User: The target is a uracil-DNA glycosylase-like domain-containing protein from Bacteroidota, possibly just one domain of it, and the binder is a nanobody.

Target sequence: MINTKLNALFQYWKDGMMQNGDHGFCEDGLIYRNGKESLLWQNSKRKILFLLKENNDNDGQDVREWTGSINGYSPNGLFYNRLSAWLYGLTNYTDTSYPAIEEAFDAKNQMKALSEYSYAYVNVKKKSGGATADDSIVYDFGKRYAHYLRQELDILSPNIIVCGGQVVFNVATDIIYKELTFIQKNSWVYYNKENNIVLINSFHPTARKSNVEMYEWMMENVIKG

Starting nanobody: EVQLVESGGGVVQPGRSLRLSCAASGFAVDLYDLHWVRQAPGKGLEWIGNINPEGTTYYNPSLKSLVTISRDDSTNTLYLQMNSLRAEDTAIYYCARYNIVTKEYDYWGKGTLVTVSS

In silico complex, binder last:
């Protein structure tokens, strides 16, 4: 079971963090689906992982619980409104087309995606933030714990990694996958053929951008890439 | 794909030194715990030692004075330096990547043969 393997890795990570004076570990990984999450992930056509910076509040939270239950988050907040639309689009696109923006931002479709679709959610920084120098702190955290972060991604083995912000994309390419070569397909999409990994250099879900810029530009570049 | 490729084996005279290389691809050598293991003809696997991501090395106590493990992150290569070789060091030498979660080696090289013969 994927989350069982992640929990074993997280014990070593917590110990490594404590040795460095870092506390407040926040678990993440494969979103809970009432015990079906590993089977849904293994059977998924596209293993979609959202790579993000950090939790905004409360150390010690398990991110897998935030959207992992039927009683989880709704798409009404800006973060999950955008993330659920991305999840819907990335799950349902074809070689030639992607869901219309009105379909991806339809609350019924977004709720279905958040409650039923398989996805992973990984923060670079495993403790909550609040400092004004968040990007440099996020990058330094990723560098400090690089071997745990890489092994988390290897356990999950995603096909599509949405990097929520430039610093997160830089962590993916400079640190996590520093030995791999990614071919830039377009301004958003980078691809490693040998491991079948798509990196999407995206904005953070709460970026001050329109939903067209967030959804349609991503999906157009995914189709073309 | 993850690959490990050993090299530097061959026939060597007793008392000589030899350095084996393990070229890694598909992961960075400083992001995983990497081990050297050998197998003499007709015998089981013998652990030589390892280097962890932080660069700390550990050795089989019976071999500790004879071997040194090192790593070059810029070339993505693991090394095994062996000194004062003896006939009993004749073996196939493997590098292997350790999985901390499963506590098993998840990838092995094909091995490189070292023969110590006068």
């Amino acid at each position: 079971m994927i989350n069982t393997k992640l929990n074993a890795l997280f014990q070593y990570w917590k110990d490594g963090m404590m040795q460095n004076g870092d506390h407040g570990f926040c678990e993440d990984g494969l979103i809970y689906r009432n015990g079906k999450e590993s089977l849904l992930w293994q059977n998924s056509k596209r293993k979609i992982l959202f790579l993000l910076k950090e939790n905004n509040d409360n150390d010690g939270q398990d991110v897998r619980e935030w959207t992992g239950s039927i009683n989880g988050y709704s798409p009404n907040g800006l973060f999950y409104n955008r993330l659920s639309a991305w999840l819907y689009g990335l799950t349902n696109y074809t070689d030639t087309s992607y869901p219309a923006i009105e379909e991806a931002f339809d609350a019924k479709n977004q709720m279905k995606a958040l409650s039923e679709y398989s996805y992973a959610y990984v923060n670079v920084k495993k403790k909550s933030g609040g400092a004004t120098a968040d990007d440099s702190i996020v990058y330094d955290f990723g560098k400090r714990y690089a071997h745990y972060l890489r092994q988390e991604l290897d356990i999950l083995s995603p096909n599509i990694i949405v990097c929520g912000g430039q610093v997160v994309f830089n962590v993916a390419t400079d640190i996590i996958y520093k030995e791999l070569t990614f071919i830039q397909k377009n301004s958003w999409v980078y691809y490693n053929k040998e491991n079948n990994i798509v990196l999407i250099n995206s904005f953070h879900p709460t970026a001050r951008k329109s939903n067209v810029e967030m959804y349609e530009w991503m999906m157009e570049n995914v189709i073309k890439g | 794909e993850v690959q490990l490729v050993e090299s530097g084996g061959g026939v060597v005279q007793p008392g000589r030194s030899l350095r084996l290389s393990c070229a890694a691809s598909g992961f960075a050598v400083d992001l995983y715990d990497l081990h050297w293991v050998r197998q003499a003809p007709g015998k089981g696997l013998e652990w030589i030692g390892n280097i962890n991501p932080e660069g700390t090395t550990y050795y089989n106590p019976s071999l500790k004075s004879l071997v040194t493990i090192s790593r070059d992150d810029s070339t993505n290569t693991l090394y095994l330096q062996m000194n004062s070789l003896r006939a009993e060091d004749t073996a196939i030498y493997y590098c292997a990547r350790y999985n901390i979660v499963t506590k098993e080696y998840d990838y092995w090289g094909k091995g490189t043969l070292v023969t110590v013969s006068s």

How does this design sit on the target?

Reply: It lies mainly against helices, with CDR1 also reaching a loop. Numbering runs sequentially along each chain and follows no antibody scheme.

In CDR1, the backbones of G26 and F27 hydrogen-bond to target R150 and E179, respectively. A28 rests against the target loop, where D30 forms a salt bridge, while L31 and Y32 meet the helix spanning target A146 to D154. P53 of CDR2 touches the same helix. In CDR3, I100 and V101 cover a helix near the target's N-terminus.

All structures and outcomes here come from computation, and none from experiment. Each variant is compared with the template, meaning the best design so far.

User: Binder I100 lies against target L9 and Y12. What does I100E do?

Reply: It ranks far worse than the starting design, which remains the template. The model cannot place this variant reliably, so its contacts are unknown. Leucine and tyrosine offer a largely nonpolar surface, and burying a charge there in place of isoleucine is probably costly.

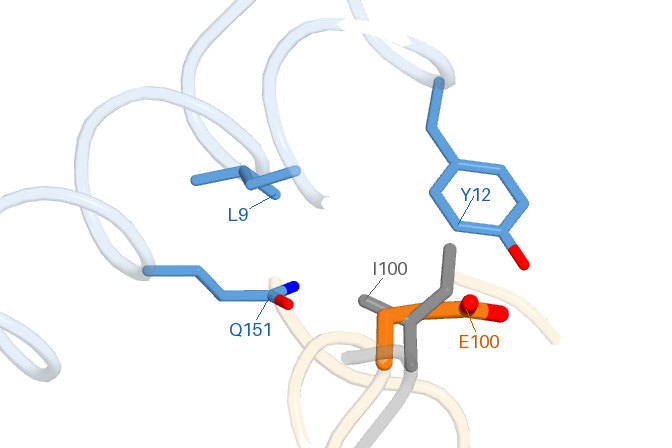
I100E is laid onto the template's pose, with the old side chain in gray, the new one in orange and target L9, Y12 and Q151 in blue. Throughout, dashed lines are the polar contacts of just the one model drawn; the text counts only contacts that most of the models share.

User: What about P53T, where the CDR2 proline touches target H147?

Reply: Predicted binding is weaker, so proline stays. No dependable arrangement emerges for the variant. Proline may both stiffen the loop and give the histidine a compact ring to lean on, and threonine would do neither as well.

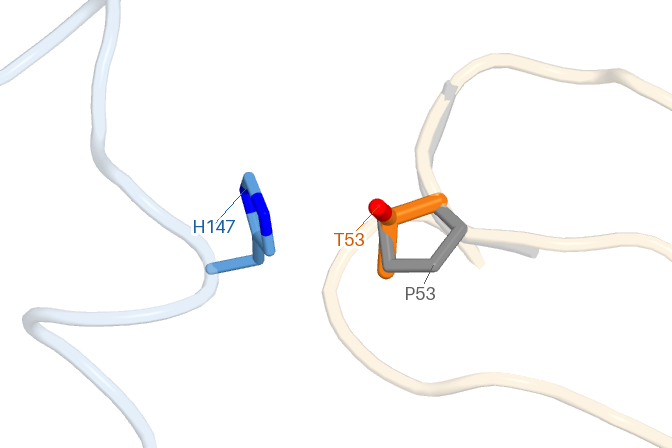
P53T is shown beside target H147.

User: Binder A28 sits against target K178 and E179. How does A28D fare?

Reply: The replacement is predicted to be very harmful and is dropped. With no trustworthy complex to inspect, the reason is an inference: aspartate may be too large or too polar for this close approach, and it brings negative charge near target E179.

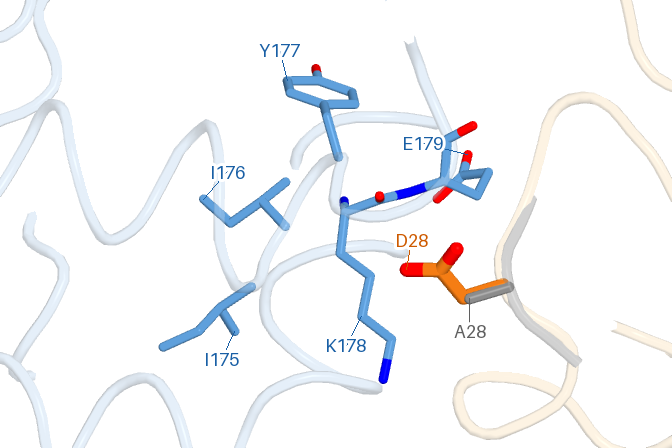
A28D is overlaid on the template's pose, near target I175, I176, Y177, K178 and E179.

User: K103 in CDR3 only grazes target Y12. What happens with K103F?

Reply: By the model, this variant is far less likely to bind, and K103 is kept. Its position on the target is uncertain, and the lysine's faint contact does not explain so large a loss.

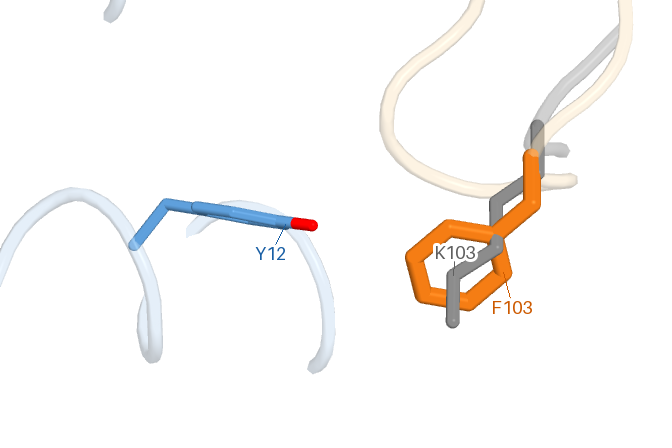
K103F appears with target Y12.

User: Binder D30 makes a salt bridge with target K178. What does D30E change?

Reply: It ranks far worse, leaving the template unchanged. The model finds no convincing placement, although the charge is the same. Glutamate is longer by a methylene group, so the bridge or the local loop shape may depend on aspartate's shorter reach.

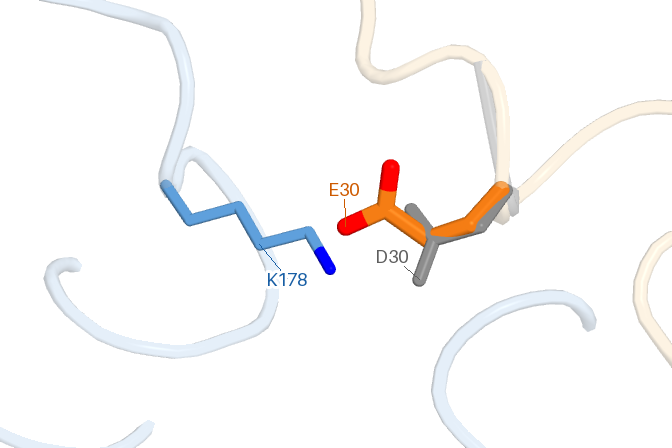
D30E is laid onto the template's pose next to target K178.

User: T102 in CDR3 has no consistent contact with the target. What about T102E?

Reply: This variant ranks better and becomes the template. E102 forms a salt bridge with target K5. The gain probably comes from giving an idle position the length and charge to reach a nearby lysine.

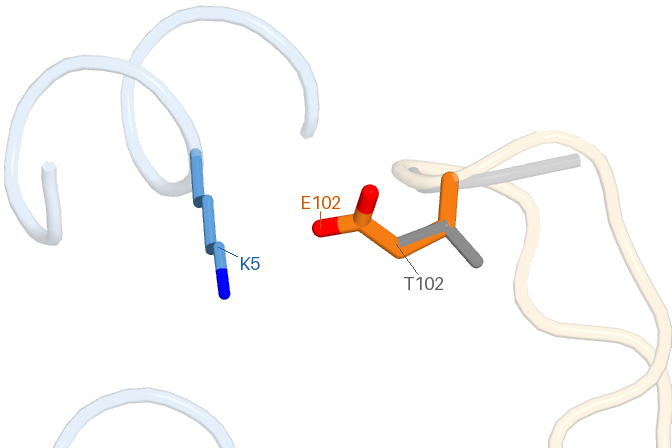
T102E is shown with target K5.

User: In that template, binder V101 touches target K5 and L9. How does V101I compare?

Reply: Predicted binding is weaker, and valine is retained. The isoleucine touches target A8 and Y12 as well as K5 and L9, so lost contacts are not the explanation. Its extra bulk may fit less comfortably against the helix, since touching more residues need not mean fitting better.

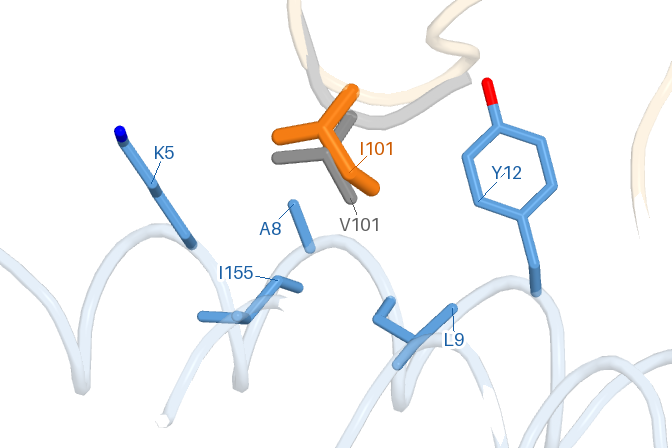
V101I is drawn among target K5, A8, L9, Y12 and I155.

User: With E102 in place, binder D30 still pairs with target K178. What does D30E do in this background?

Reply: Again it ranks far worse and is set aside, with no reliable binding position. The added salt bridge in CDR3 apparently cannot make up for lengthening this side chain in CDR1.

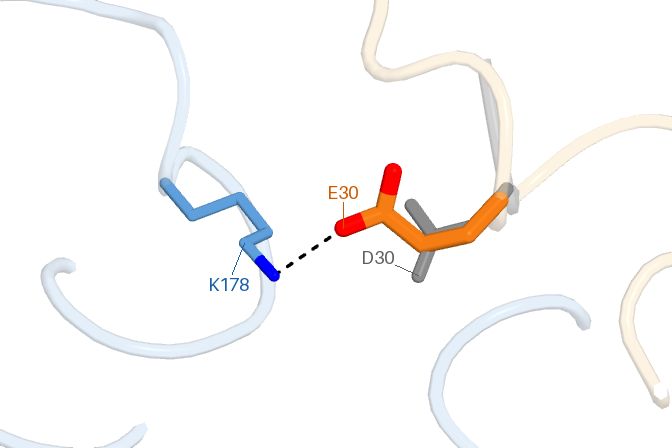
D30E is shown near target K178.

User: And D30Q, at that same salt bridge?

Reply: It is predicted to be very harmful, so D30 stays. The variant's contacts cannot be read with confidence. Glutamine has glutamate's length without its charge, and together these replacements suggest that the short side chain matters, since charge alone is not enough.

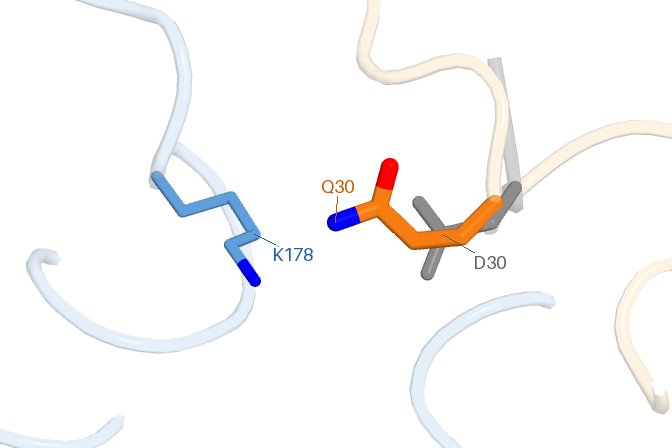
D30Q is drawn alongside target K178.

User: Binder Y32 lies against target Q151 and hydrogen-bonds to D154. What is the effect of Y32W?

Reply: Predicted binding is much weaker, and the template keeps its tyrosine. The model does not settle on a complex. Tryptophan is also aromatic, but it is wider and lacks the hydroxyl, so it probably cannot reproduce the bond to target D154 in the same space.

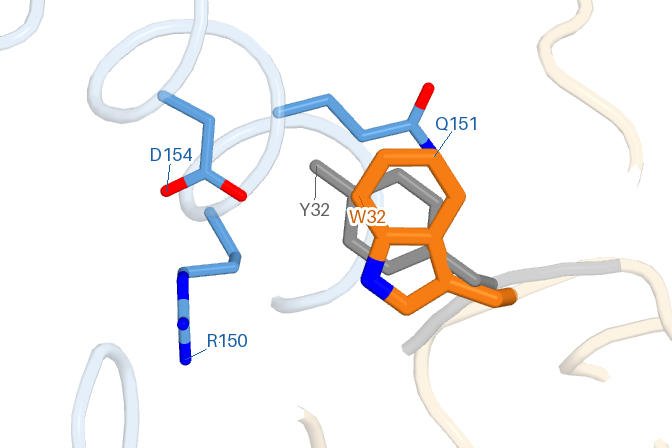
Y32W appears with target R150, Q151 and D154.

User: Binder L31 nestles among target A146, H147, R150 and K178, and its backbone hydrogen-bonds to Q151. How does L31Q do?

Reply: It ranks far worse and is not carried forward. The nanobody shifts on the target. Q31 still touches target H147 and R150 and keeps the backbone bond to Q151, while adding hydrogen bonds to R150 and to the backbones of I175 and I176. However, it loses the packing against A146 and K178. The new polar bonds, which must compete with water, apparently do not repay the loss of nonpolar contact.

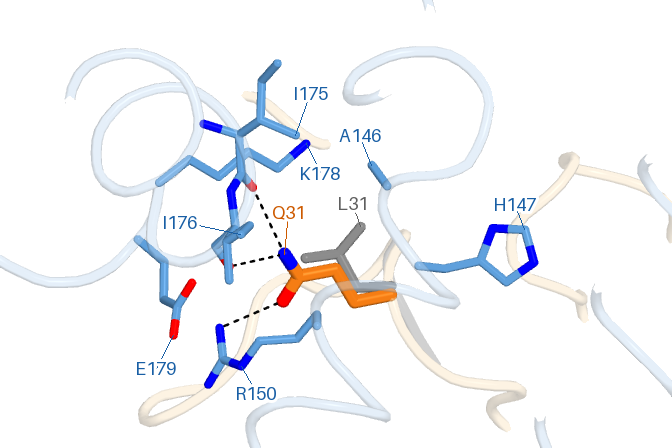
L31Q is shown among target A146, H147, R150, I175, I176, K178 and E179.

User: Binder E102 has its salt bridge to target K5. What about E102D?

Reply: The replacement is predicted to be harmless, ranking about the same, and the template keeps E102. D102 also pairs with target K5. Charge seems to matter more than length here, perhaps because the flexible lysine can adjust to either acid.

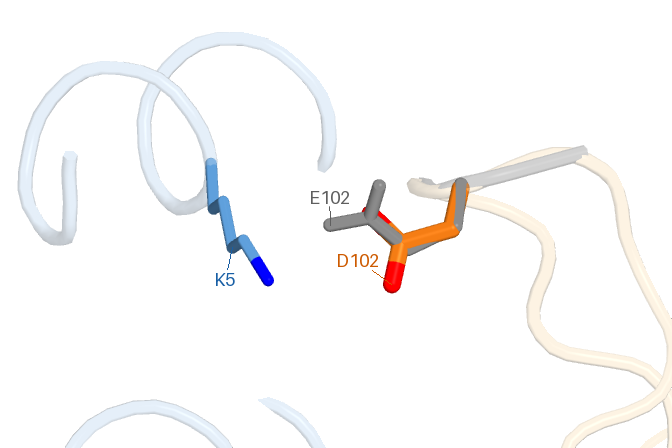
E102D is drawn beside target K5.

User: Back at binder K103, with its slight touch on target Y12, what does K103Y do?

Reply: By the model, it makes binding far less likely, so lysine remains. No credible placement results, and again the contacts give no explanation. Since both aromatic replacements fare badly, the lysine may support the shape or charge balance of CDR3, or a ring may simply not fit.

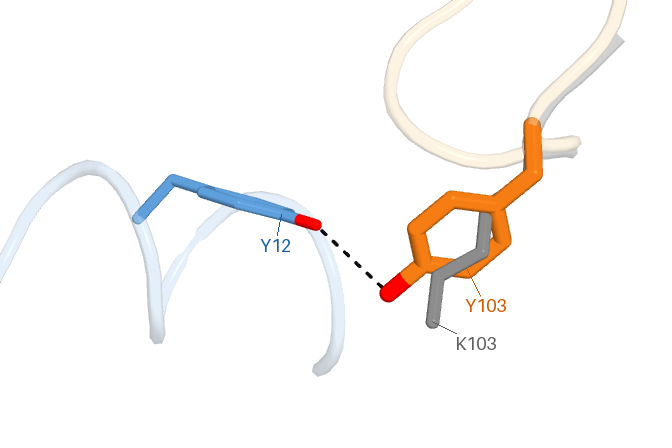
K103Y is shown next to target Y12.

User: Binder G26 hydrogen-bonds through its backbone to target R150. How does G26Y turn out?

Reply: It is predicted to be helpful, and Y26 joins E102 in the template. The backbone bond to R150 persists, and the new side chain rests against target E194. The likely benefit is added contact surface at a position where glycine has no side chain to offer.

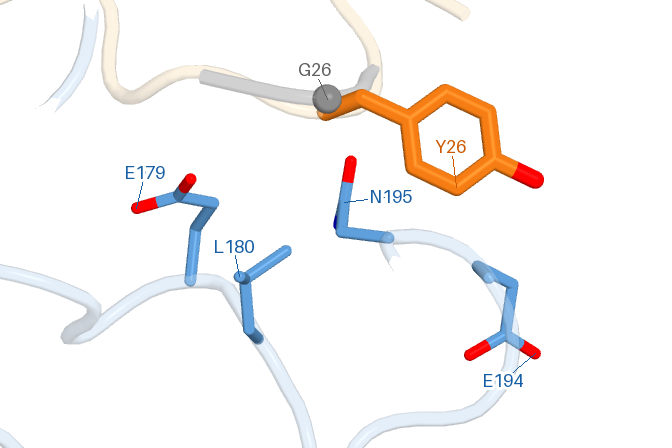
G26Y appears with target E179, L180, E194 and N195.

User: What about A28K, where the binder's alanine meets target K178 and E179?

Reply: That variant ranks far worse, and alanine stays. The model gives no firm picture of how it would sit. Because both aspartate and lysine do badly, the sign of the charge is unlikely to be the whole problem. The position probably needs something small and uncharged.

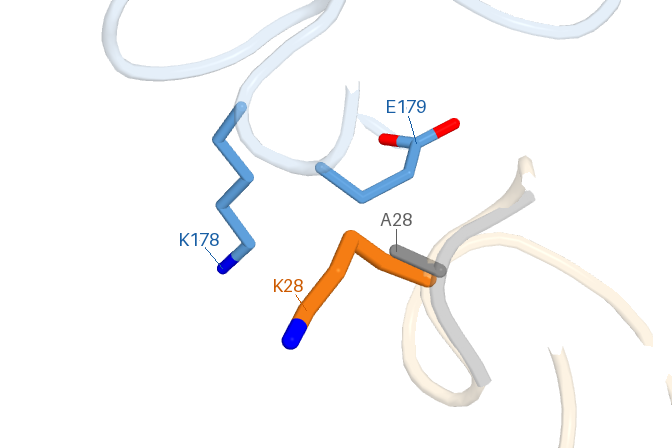
A28K is drawn with target K178 and E179.

User: Binder L31 still contacts target A146, H147, R150 and K178, with its backbone bonded to Q151. What does L31Y do?

Reply: Predicted binding is stronger, and this variant becomes the template. Y31 keeps all those contacts, adds packing against target I175 and hydrogen-bonds to that residue's backbone. Elsewhere, binder E102 now also lies against target K5, while binder A28 loses touch with target E179.

Glutamine also bonds to the I175 backbone, so that bond alone is unlikely to explain the gain. Tyrosine probably benefits from adding it while the ring preserves the nonpolar packing.

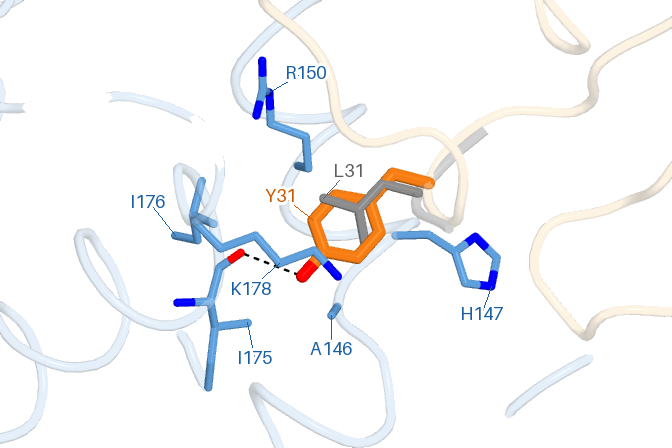
L31Y is shown among target A146, H147, R150, I175, I176 and K178.

User: Which design ranks best overall?

Reply: The one carrying G26Y, L31Y and T102E. It ranks far better than the start, and its interface is predicted with confidence. In that complex, binder E54 also hydrogen-bonds to target H147, and binder I100 rests on target Y12.

Final sequence: EVQLVESGGGVVQPGRSLRLSCAASYFAVDYYDLHWVRQAPGKGLEWIGNINPEGTTYYNPSLKSLVTISRDDSTNTLYLQMNSLRAEDTAIYYCARYNIVEKEYDYWGKGTLVTVSS

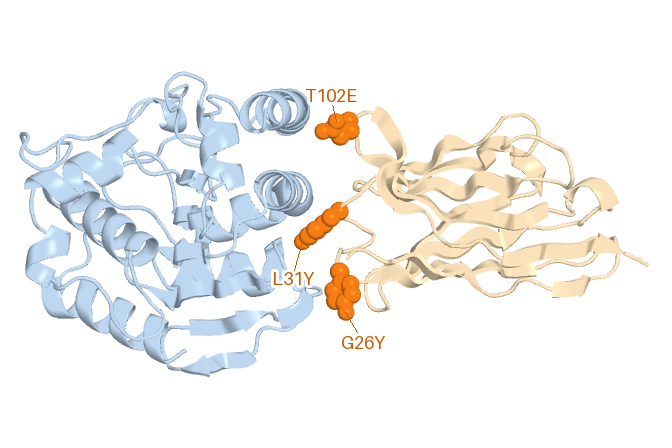
The whole final complex is shown with the target in pale blue, the binder in pale orange and the side chains that differ from the start as orange spheres.

User: So what does this target want from a binder?

Reply: The predictions favor an interface carried mainly by CDR1. That means a small residue at 28 and a short acid at 30, both facing target K178, and tyrosine at 32 for target Q151 and D154. Position 31 does best with tyrosine, whose ring fills the space between the target's helices and loop while its polar tip reaches the backbone. Another tyrosine at 26 extends the contact to target E194.

In CDR2, they favor proline at 53 against target H147. In CDR3, they favor nonpolar side chains on the N-terminal helix, isoleucine at 100 and valine at 101, followed by either acid at 102 for target K5.

They argue against an acid at 100, charge at 28, a longer side chain at 30, glutamine at 31, threonine at 53, extra bulk at 32 or 101, and an aromatic ring in place of K103. Even a conservative replacement can weaken predicted binding where the existing side chain already fits.